Ranking minibinder variants against a carboxymuconolactone decarboxylase family protein

The target is a carboxymuconolactone decarboxylase family protein from Actinomycetota, or possibly one domain of it. Its site spans helices and loops, with both aromatic and charged side chains.

Target sequence: MSIDQTIDTTAAVAIKARMPHPAFLLEGGFDAIAALSGVAASTDLPQDLLHMVHLRASQINGCSWCTIEHSKEMRADGAGDERVFGVAAWREAPFFTPRERAALALTEALTRIADKVDPVSDELWDEVSAQFDRRQLSALILAISAINVWNRINVAIRQPAGQR

Starting minibinder, 87 residues: SHAETLHRAFLAISMLARHEDDDAEALRLEARNFKKKGLTLREVKRLIERAREEVIKRPKASEEEKRRQINVLEKFWEAVKEAGLPN

Structure prediction before any mutation:
């Protein structure tokens, strides 16, 4: 059996979006979604926390473009490989703070919202309320909501991840 | 604020490029939206130049990916000129 001795640069599969992005096919579509995202970003909630929240939601929803993009954003924030890779399995990772863990737990609950009745338990609510003030918690909830909007659009049209 | 408007305009340009959205109707609609927001040709040209520079600088993107994304920016600039934004 002959093994190619050069780096394999062959693309694995061709993926193309099913249509142009809906946010640009309706007047004001992009602005509406970006305004929602911007409200969350306009508070004193840390930007690096928001990127982590975006990554976790994107992993759960299976948005390849979003998962790659938000991983890069976490790295640009200064996160090491283990923090970026560990977001998907944060419960056993010792390098997320209680505040980060509360945000990740809320992200999962609100992204998997159909998985169970009453997905944000009293215990979870107490935890996020202890870690975030009312403005920050509002921003966090809106940020999780906004990334889920972006995830749904990209998943619906099969928006491919960018090539290397 | 106007600073906020410029920021969102840059994000829209960046998203068009990164998603490779080169649909003529989408580009014309967004160019008209930029006009409604009071953006000038000079402001938009500056934003597009910034987005182009970011595409060129990407260390891991292929030449083909960069070319496709730059092509979207060029098409958008043409749509912006056609939309009749003020100088």
């Amino acid at each position: 059996m002959s093994i190619d001795q050069t780096i394999d640069t062959t693309a694995a599969v061709a993926i193309k979006a099913r249509m142009p992005h809906p946010a640009f096919l309706l007047e004001g579509g992009f602005d509406a979604i970006a305004a929602l995202s911007g409200v969350a970003a306009s508070t004193d909630l840390p930007q690096d926390l928001l990127h982590m929240v975006h990554l976790r939601a994107s992993q759960i929803n299976g948005c390849s473009w979003c998962t790659i993009e938000h991983s890069k954003e976490m790295r640009a924030d200064g996160a090491g490989d283990e923090r970026v890779f560990g977001v998907a399995a944060w419960r056993e990772a010792p390098f997320f703070t209680p505040r980060e863990r509360a945000a990740l737990a809320l992200t999962e609950a609100l992204t998997r919202i159909a998985d169970k009745v009453d997905p944000v338990s009293d215990e979870l609510w107490d935890e996020v309320s202890a870690q975030f003030d009312r403005r920050q918690l509002s921003a966090l909830i809106l940020a999780i909501s906004a990334i889920n909007v972006w995830n749904r659009i990209n998943v619906a049209i099969r928006q491919p991840a960018g090539q290397r | 604020s106007h600073a906020e408007t410029l920021h969102r305009a840059f994000l829209a340009i960046s998203m068009l490029a990164r998603h490779e959205d080169d649909d003529a109707e989408a580009l014309r609609l967004e160019a008209r939206n930029f006009k409604k927001k009071g953006l000038t040709l000079r402001e938009v040209k500056r934003l597009i130049e910034r987005a182009r520079e970011e595409v060129i600088k990407r260390p891991k993107a292929s030449e083909e990916e960069k070319r496709r994304q730059i092509n979207v920016l060029e098409k958008f600039w043409e749509a912006v000129k056609e939309a009749g934004l003020p100088n």

All structures here, and all verdicts on binding, are computed rather than measured. Each candidate edits the baseline, the best binder so far.

Problem. What happens if serine 62, in a binder loop, is changed to glutamate?

Solution. The candidate scores below the baseline. Binder Ser62 only grazes target Arg164. Glutamate might seem a natural partner for arginine, but the variant cannot be placed reliably, so the loss is unexplained.

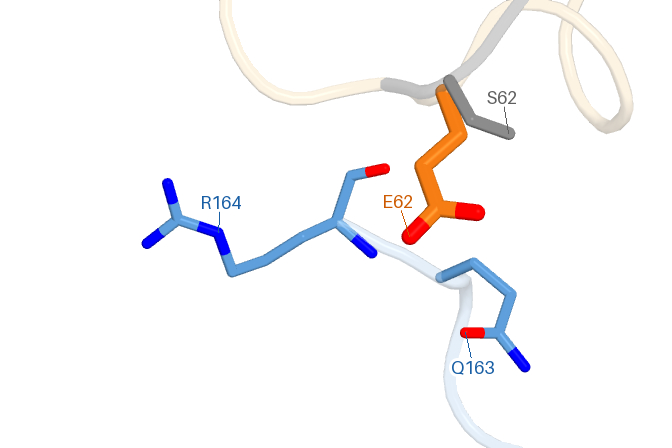
Serine 62 to glutamate, overlaid on the baseline pose near target Gln163 and Arg164, with the old side chain gray, the new orange and target residues blue. Here and below, any dashes link polar atoms that lie close in one sampled model; only those that persist from model to model count as bonds in the text.

Problem. What about methionine 15 to glycine, in helix 1?

Solution. The modelled interaction gets much weaker. Binder Met15 lies against target His21, Phe24, Phe30 and Trp150. Glycine yields no dependable pose, probably because it leaves these rings uncovered and loosens the helix.

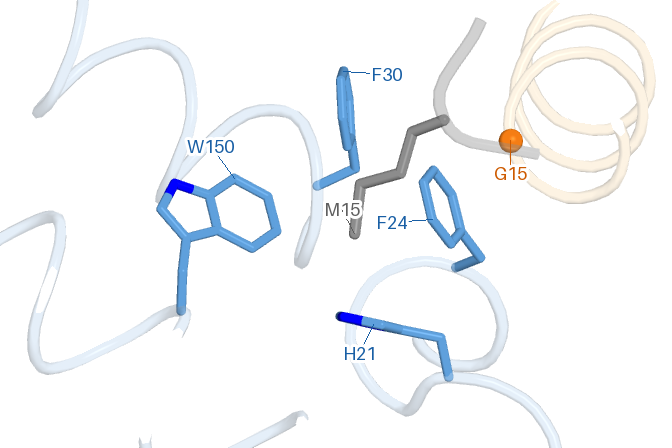
Methionine 15 to glycine, with target His21, Phe24, Phe30 and Trp150.

Problem. How does helix 1 take arginine 8 to alanine together with alanine 12 to glutamate?

Solution. The predicted effect is strongly negative. Binder Arg8 skims target Phe30, Ala34 and Ala35, while binder Ala12 rests on Phe30. The variant's placement is uncertain. A charge against that ring may be costly, but either edit could be responsible.

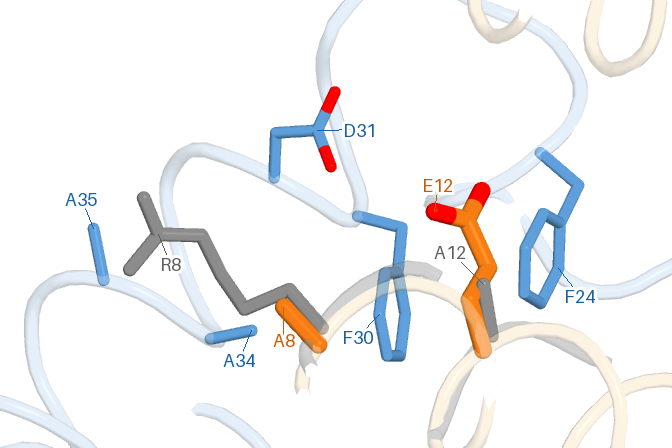
Arginine 8 to alanine and alanine 12 to glutamate, overlaid on the baseline pose near target Phe30, Ala34 and Ala35.

Problem. Where does histidine 19 to leucine, also in helix 1, rank?

Solution. It scores far above the baseline and is carried forward. Binder His19 touches target Trp65 and Gln159. Leucine keeps both, adds target His21 and Phe24, and hydrogen-bonds through its backbone to Gln159. A nonpolar side chain plausibly fits better among these rings.

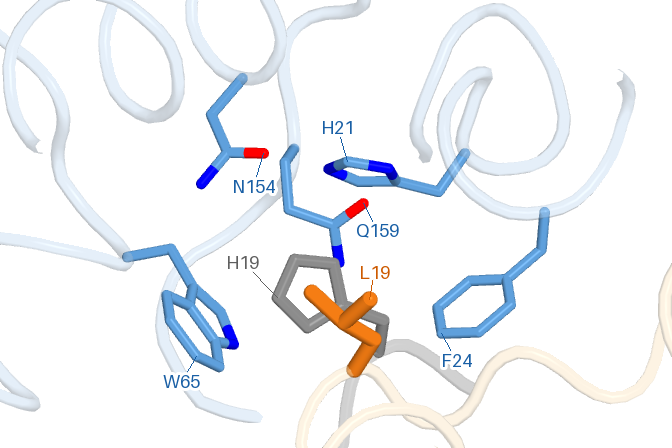
Histidine 19 to leucine, with target His21, Phe24, Trp65 and Gln159.

Problem. What follows from leucine 11 to proline, in the same helix?

Solution. It is predicted to destabilize the complex greatly. Both residues touch target Phe30, but binder Arg8 loses contact with target Asp31. Proline lacks the backbone hydrogen that a helix uses for bonding, so strain is a likely cause.

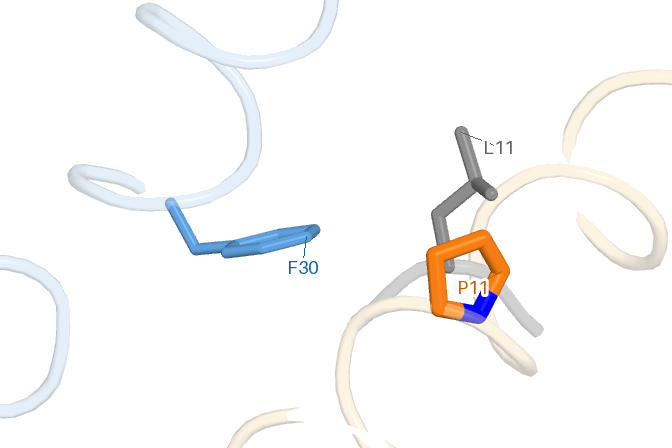
Leucine 11 to proline, beside target Phe30.

Problem. And next door, alanine 12 to methionine?

Solution. This is expected to reduce affinity. Methionine keeps alanine's contact with target Phe30 and reaches target Phe24, but binder Leu11 comes off Phe30, and binder Glu25 and Leu29 leave target Leu25. The extra bulk may displace neighbouring contacts.

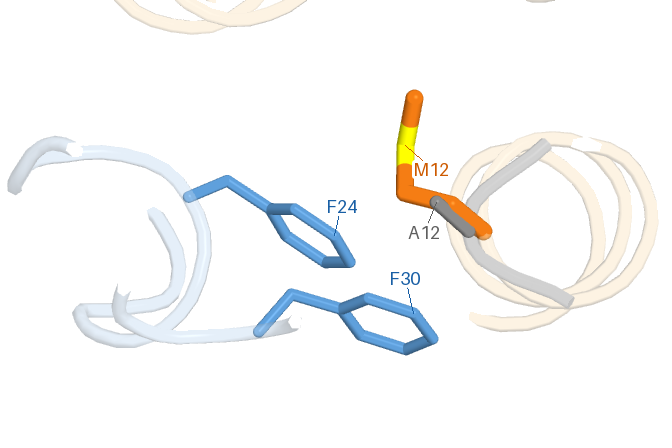
Alanine 12 to methionine, with target Phe24 and Phe30.

Problem. How do leucine 16 to glutamine and arginine 18 to isoleucine, both in helix 1, fare?

Solution. The modelled interaction gets weaker. Glutamine stays on target Phe24, and isoleucine adds packing to an existing backbone hydrogen bond with target Trp65. Binder Leu19, however, loses Phe24. A polar amide may suit that ring poorly, though neither edit is isolated.

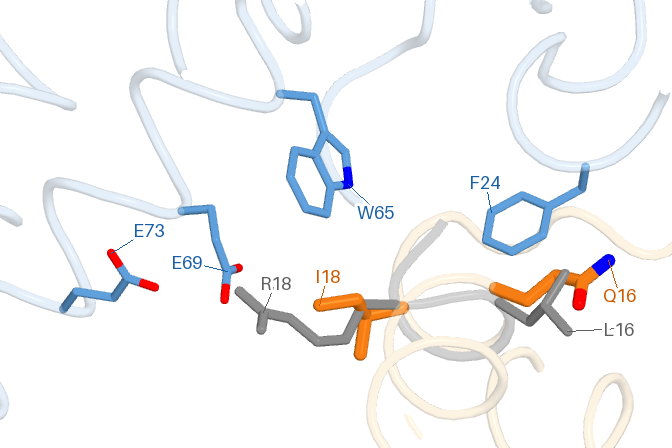
Leucine 16 to glutamine and arginine 18 to isoleucine, with target Phe24, Trp65 and Glu69.

Problem. What does alanine 12 to serine do?

Solution. It scores about level with the baseline, which stays in place. Serine retains target Phe30 and also touches target Phe24, suggesting that a small side chain fits here even with a hydroxyl. Binder Leu19 loses its backbone bond to target Gln159 at no evident net cost.

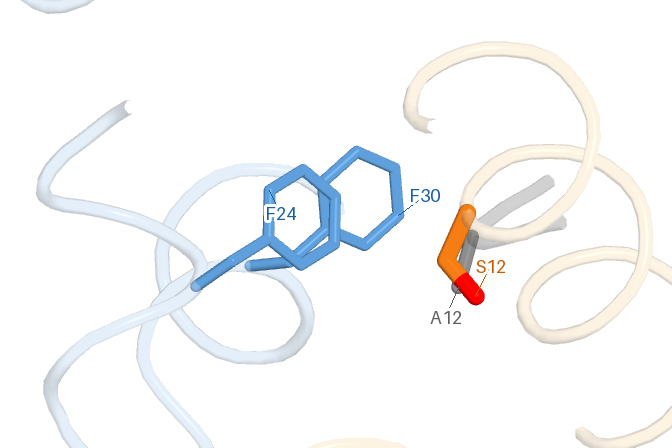
Alanine 12 to serine, with target Phe24 and Phe30.

Problem. Over in helix 2, what comes of lysine 37 to leucine?

Solution. The edit is expected to reduce affinity sharply. Binder Lys37 forms a salt bridge with target Asp31, whereas leucine finds no lasting contact. That charge pair appears important, and a new bridge from binder Arg8 to the same aspartate does not rescue the candidate.

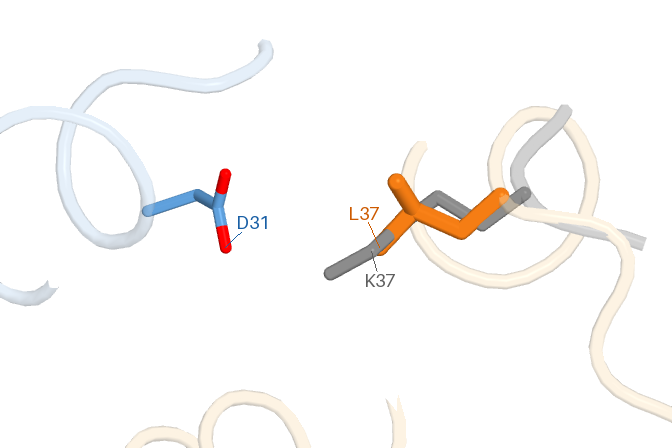
Lysine 37 to leucine, near target Asp31.

Problem. What if leucine 16 to alanine accompanies lysine 36 to arginine, in helix 2?

Solution. The predicted effect is negative. Alanine still touches target Phe24, but binder Leu19 no longer does. Arginine preserves lysine's salt bridge to target Glu27 without its packing. Thinner contact at either position could account for the drop.

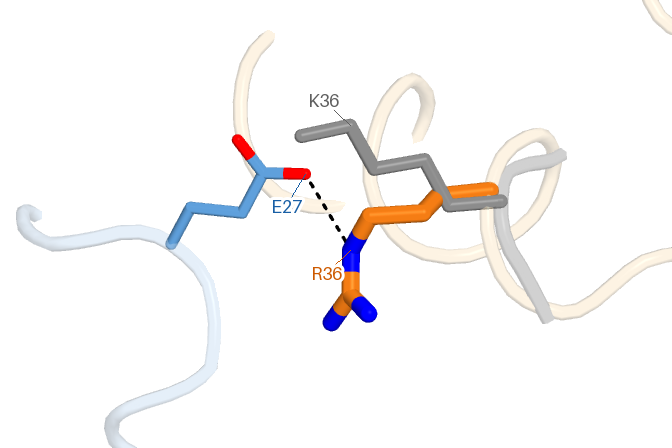
Lysine 36 to arginine, with target Glu27.

Problem. How about arginine 8 to lysine with leucine 19 to isoleucine?

Solution. The pair scores far below the baseline. Binder Arg8 lies against target Asp31 and Ala35, while lysine merely brushes target Phe30 and Ala35. Isoleucine keeps leucine's partners but lacks the backbone bond to target Gln159. Since the serine 12 candidate tolerates losing that bond, side-chain shape at either position may matter more.

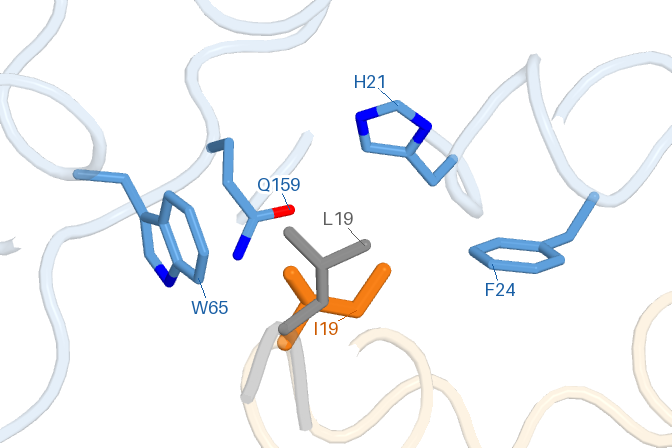
Leucine 19 to isoleucine, with target His21, Phe24, Trp65 and Gln159.

Problem. What is the effect of leucine 16 to tyrosine?

Solution. The modelled interaction gets far weaker. Tyrosine meets target Phe24 as leucine does, while binder Glu25 loses target Leu25 and binder Met15 shifts partners. The rigid ring may fit badly, although the contacts do not explain so large a fall.

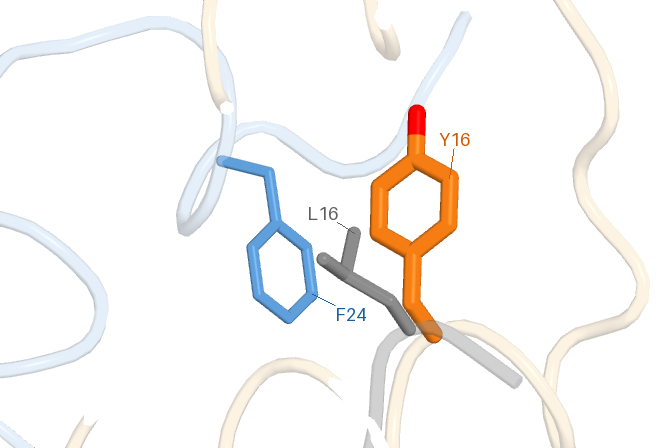
Leucine 16 to tyrosine, beside target Phe24.

Problem. And leucine 16 to arginine?

Solution. This is predicted to destabilize the complex. Arginine also reaches target Phe24, but binder Ala26 loses its hold on that ring. A long, charged side chain presumably covers the aromatic surface less well than leucine.

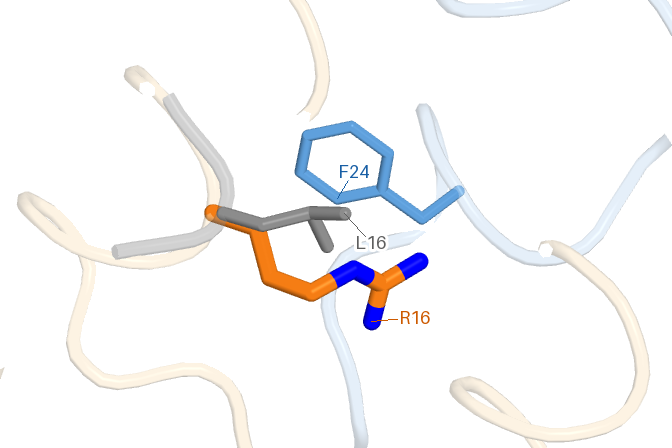
Leucine 16 to arginine, beside target Phe24.

Problem. Where do arginine 18 to lysine, in helix 1, and leucine 29 to threonine, in helix 2, leave the design?

Solution. Together they are expected to enhance affinity, and both join the baseline. Position 18 trades a backbone hydrogen bond with target Trp65 for a salt bridge with target Glu69. Position 29 moves from target Leu25 to Glu27. Binder Arg8, Met15 and Lys37 also gain packing. The bridge may help, but neither edit can be credited alone.

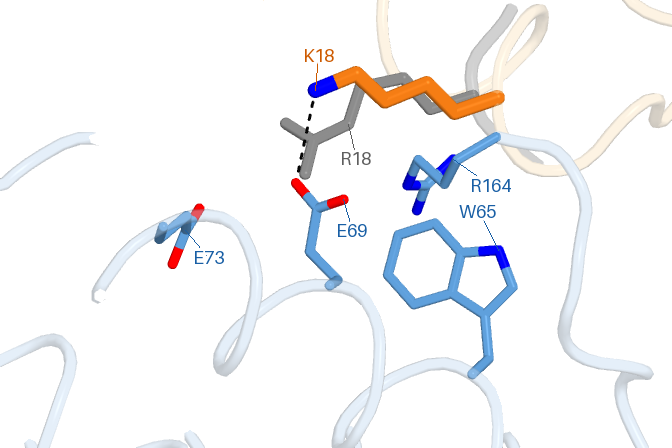
Arginine 18 to lysine, with target Trp65, Glu69, Glu73 and Arg164.

Problem. What of alanine 61 to leucine, in a loop, with glutamate 65 to glutamine, in helix 4?

Solution. The predicted effect is roughly neutral, and neither edit is kept. Binder Ala61 grazes target Arg164, and leucine has no consistent partner. Glutamine keeps glutamate's packing against target Gln163 and Arg164 and adds a hydrogen bond to the Gln163 backbone, without net benefit.

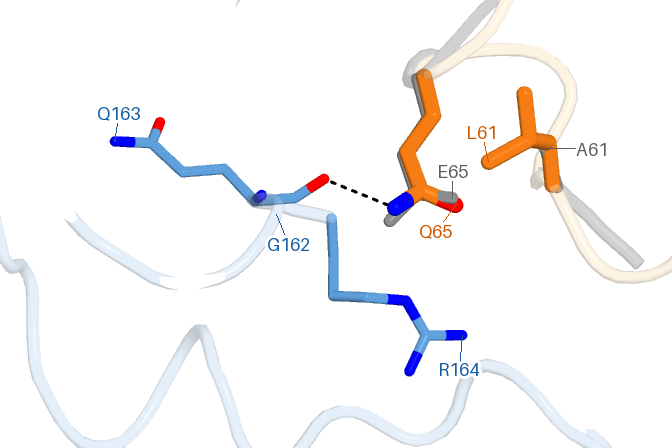
Alanine 61 to leucine and glutamate 65 to glutamine, with target Gly162, Gln163 and Arg164.

Problem. How does leucine 16 to glutamate combine with lysine 37 to tyrosine?

Solution. The candidate scores far below the baseline. It has no trustworthy pose, but the edits replace a nonpolar partner of target Phe24 with a charge and remove a positive partner of target Asp31. Both plausibly contribute.

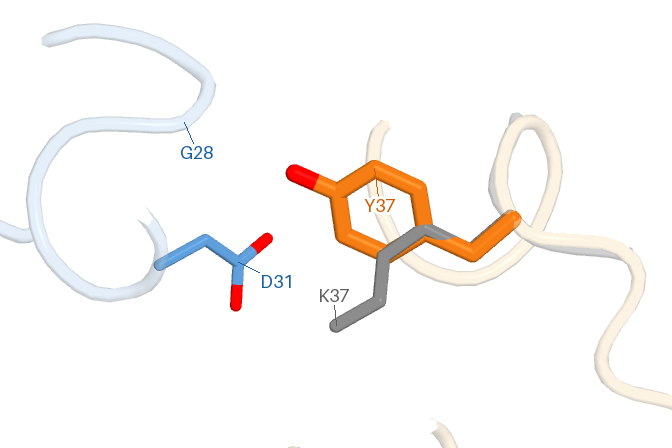
Lysine 37 to tyrosine, overlaid on the baseline pose near target Gly28 and Asp31.

Problem. What results from leucine 19 to asparagine plus aspartate 23 to valine, in the loop after helix 1?

Solution. The modelled interaction weakens greatly. In the baseline, binder Leu19 sits among target His21, Phe24, Trp65 and Gln159, and binder Asp23 touches target Pro20. The variant cannot be positioned with confidence. Polarity at position 19 is a reasonable suspect, though valine may share the blame.

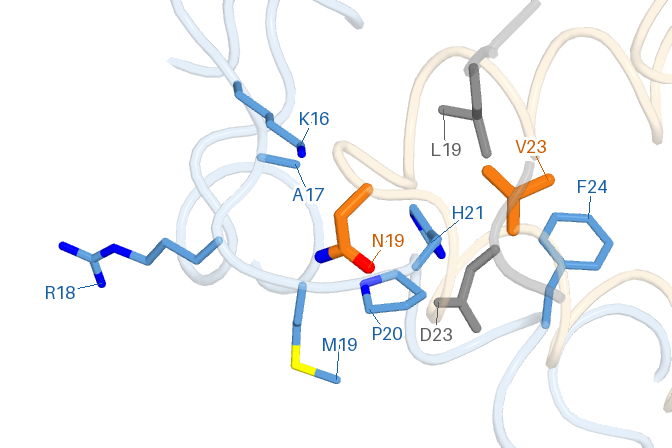
Leucine 19 to asparagine and aspartate 23 to valine, overlaid on the baseline pose near target Pro20, His21 and Phe24.

The best design overall carries histidine 19 to leucine, arginine 18 to lysine and leucine 29 to threonine. It scores far above the start, and its interface is predicted with confidence.

Final sequence: SHAETLHRAFLAISMLAKLEDDDAEALRTEARNFKKKGLTLREVKRLIERAREEVIKRPKASEEEKRRQINVLEKFWEAVKEAGLPN

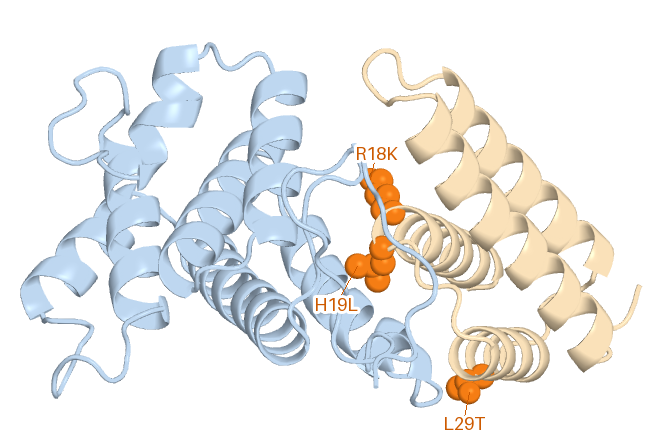
The final complex, with the target pale blue, the binder pale orange and side chains that differ from the start as orange spheres.

What, then, does this target want? The predictions favor nonpolar cover from helix 1 over target Phe24, Phe30, Trp65 and Trp150. In the binder, that means methionine at 15, leucine at 11, 16 and 19, and a small residue, alanine or serine, at 12. They also favor positive charges facing the target's acids. The clearest case is binder Lys37 with target Asp31. Binder Lys18 and Lys36 pair with target Glu69 and Glu27 respectively, though neither is tested alone.

The predictions argue against proline at binder position 11, glycine at 15, bulk at 12, tyrosine or charge at 16, loss of the charge at 37, and glutamate at 62. Paired edits also suggest caution in replacing binder Leu19, even with isoleucine.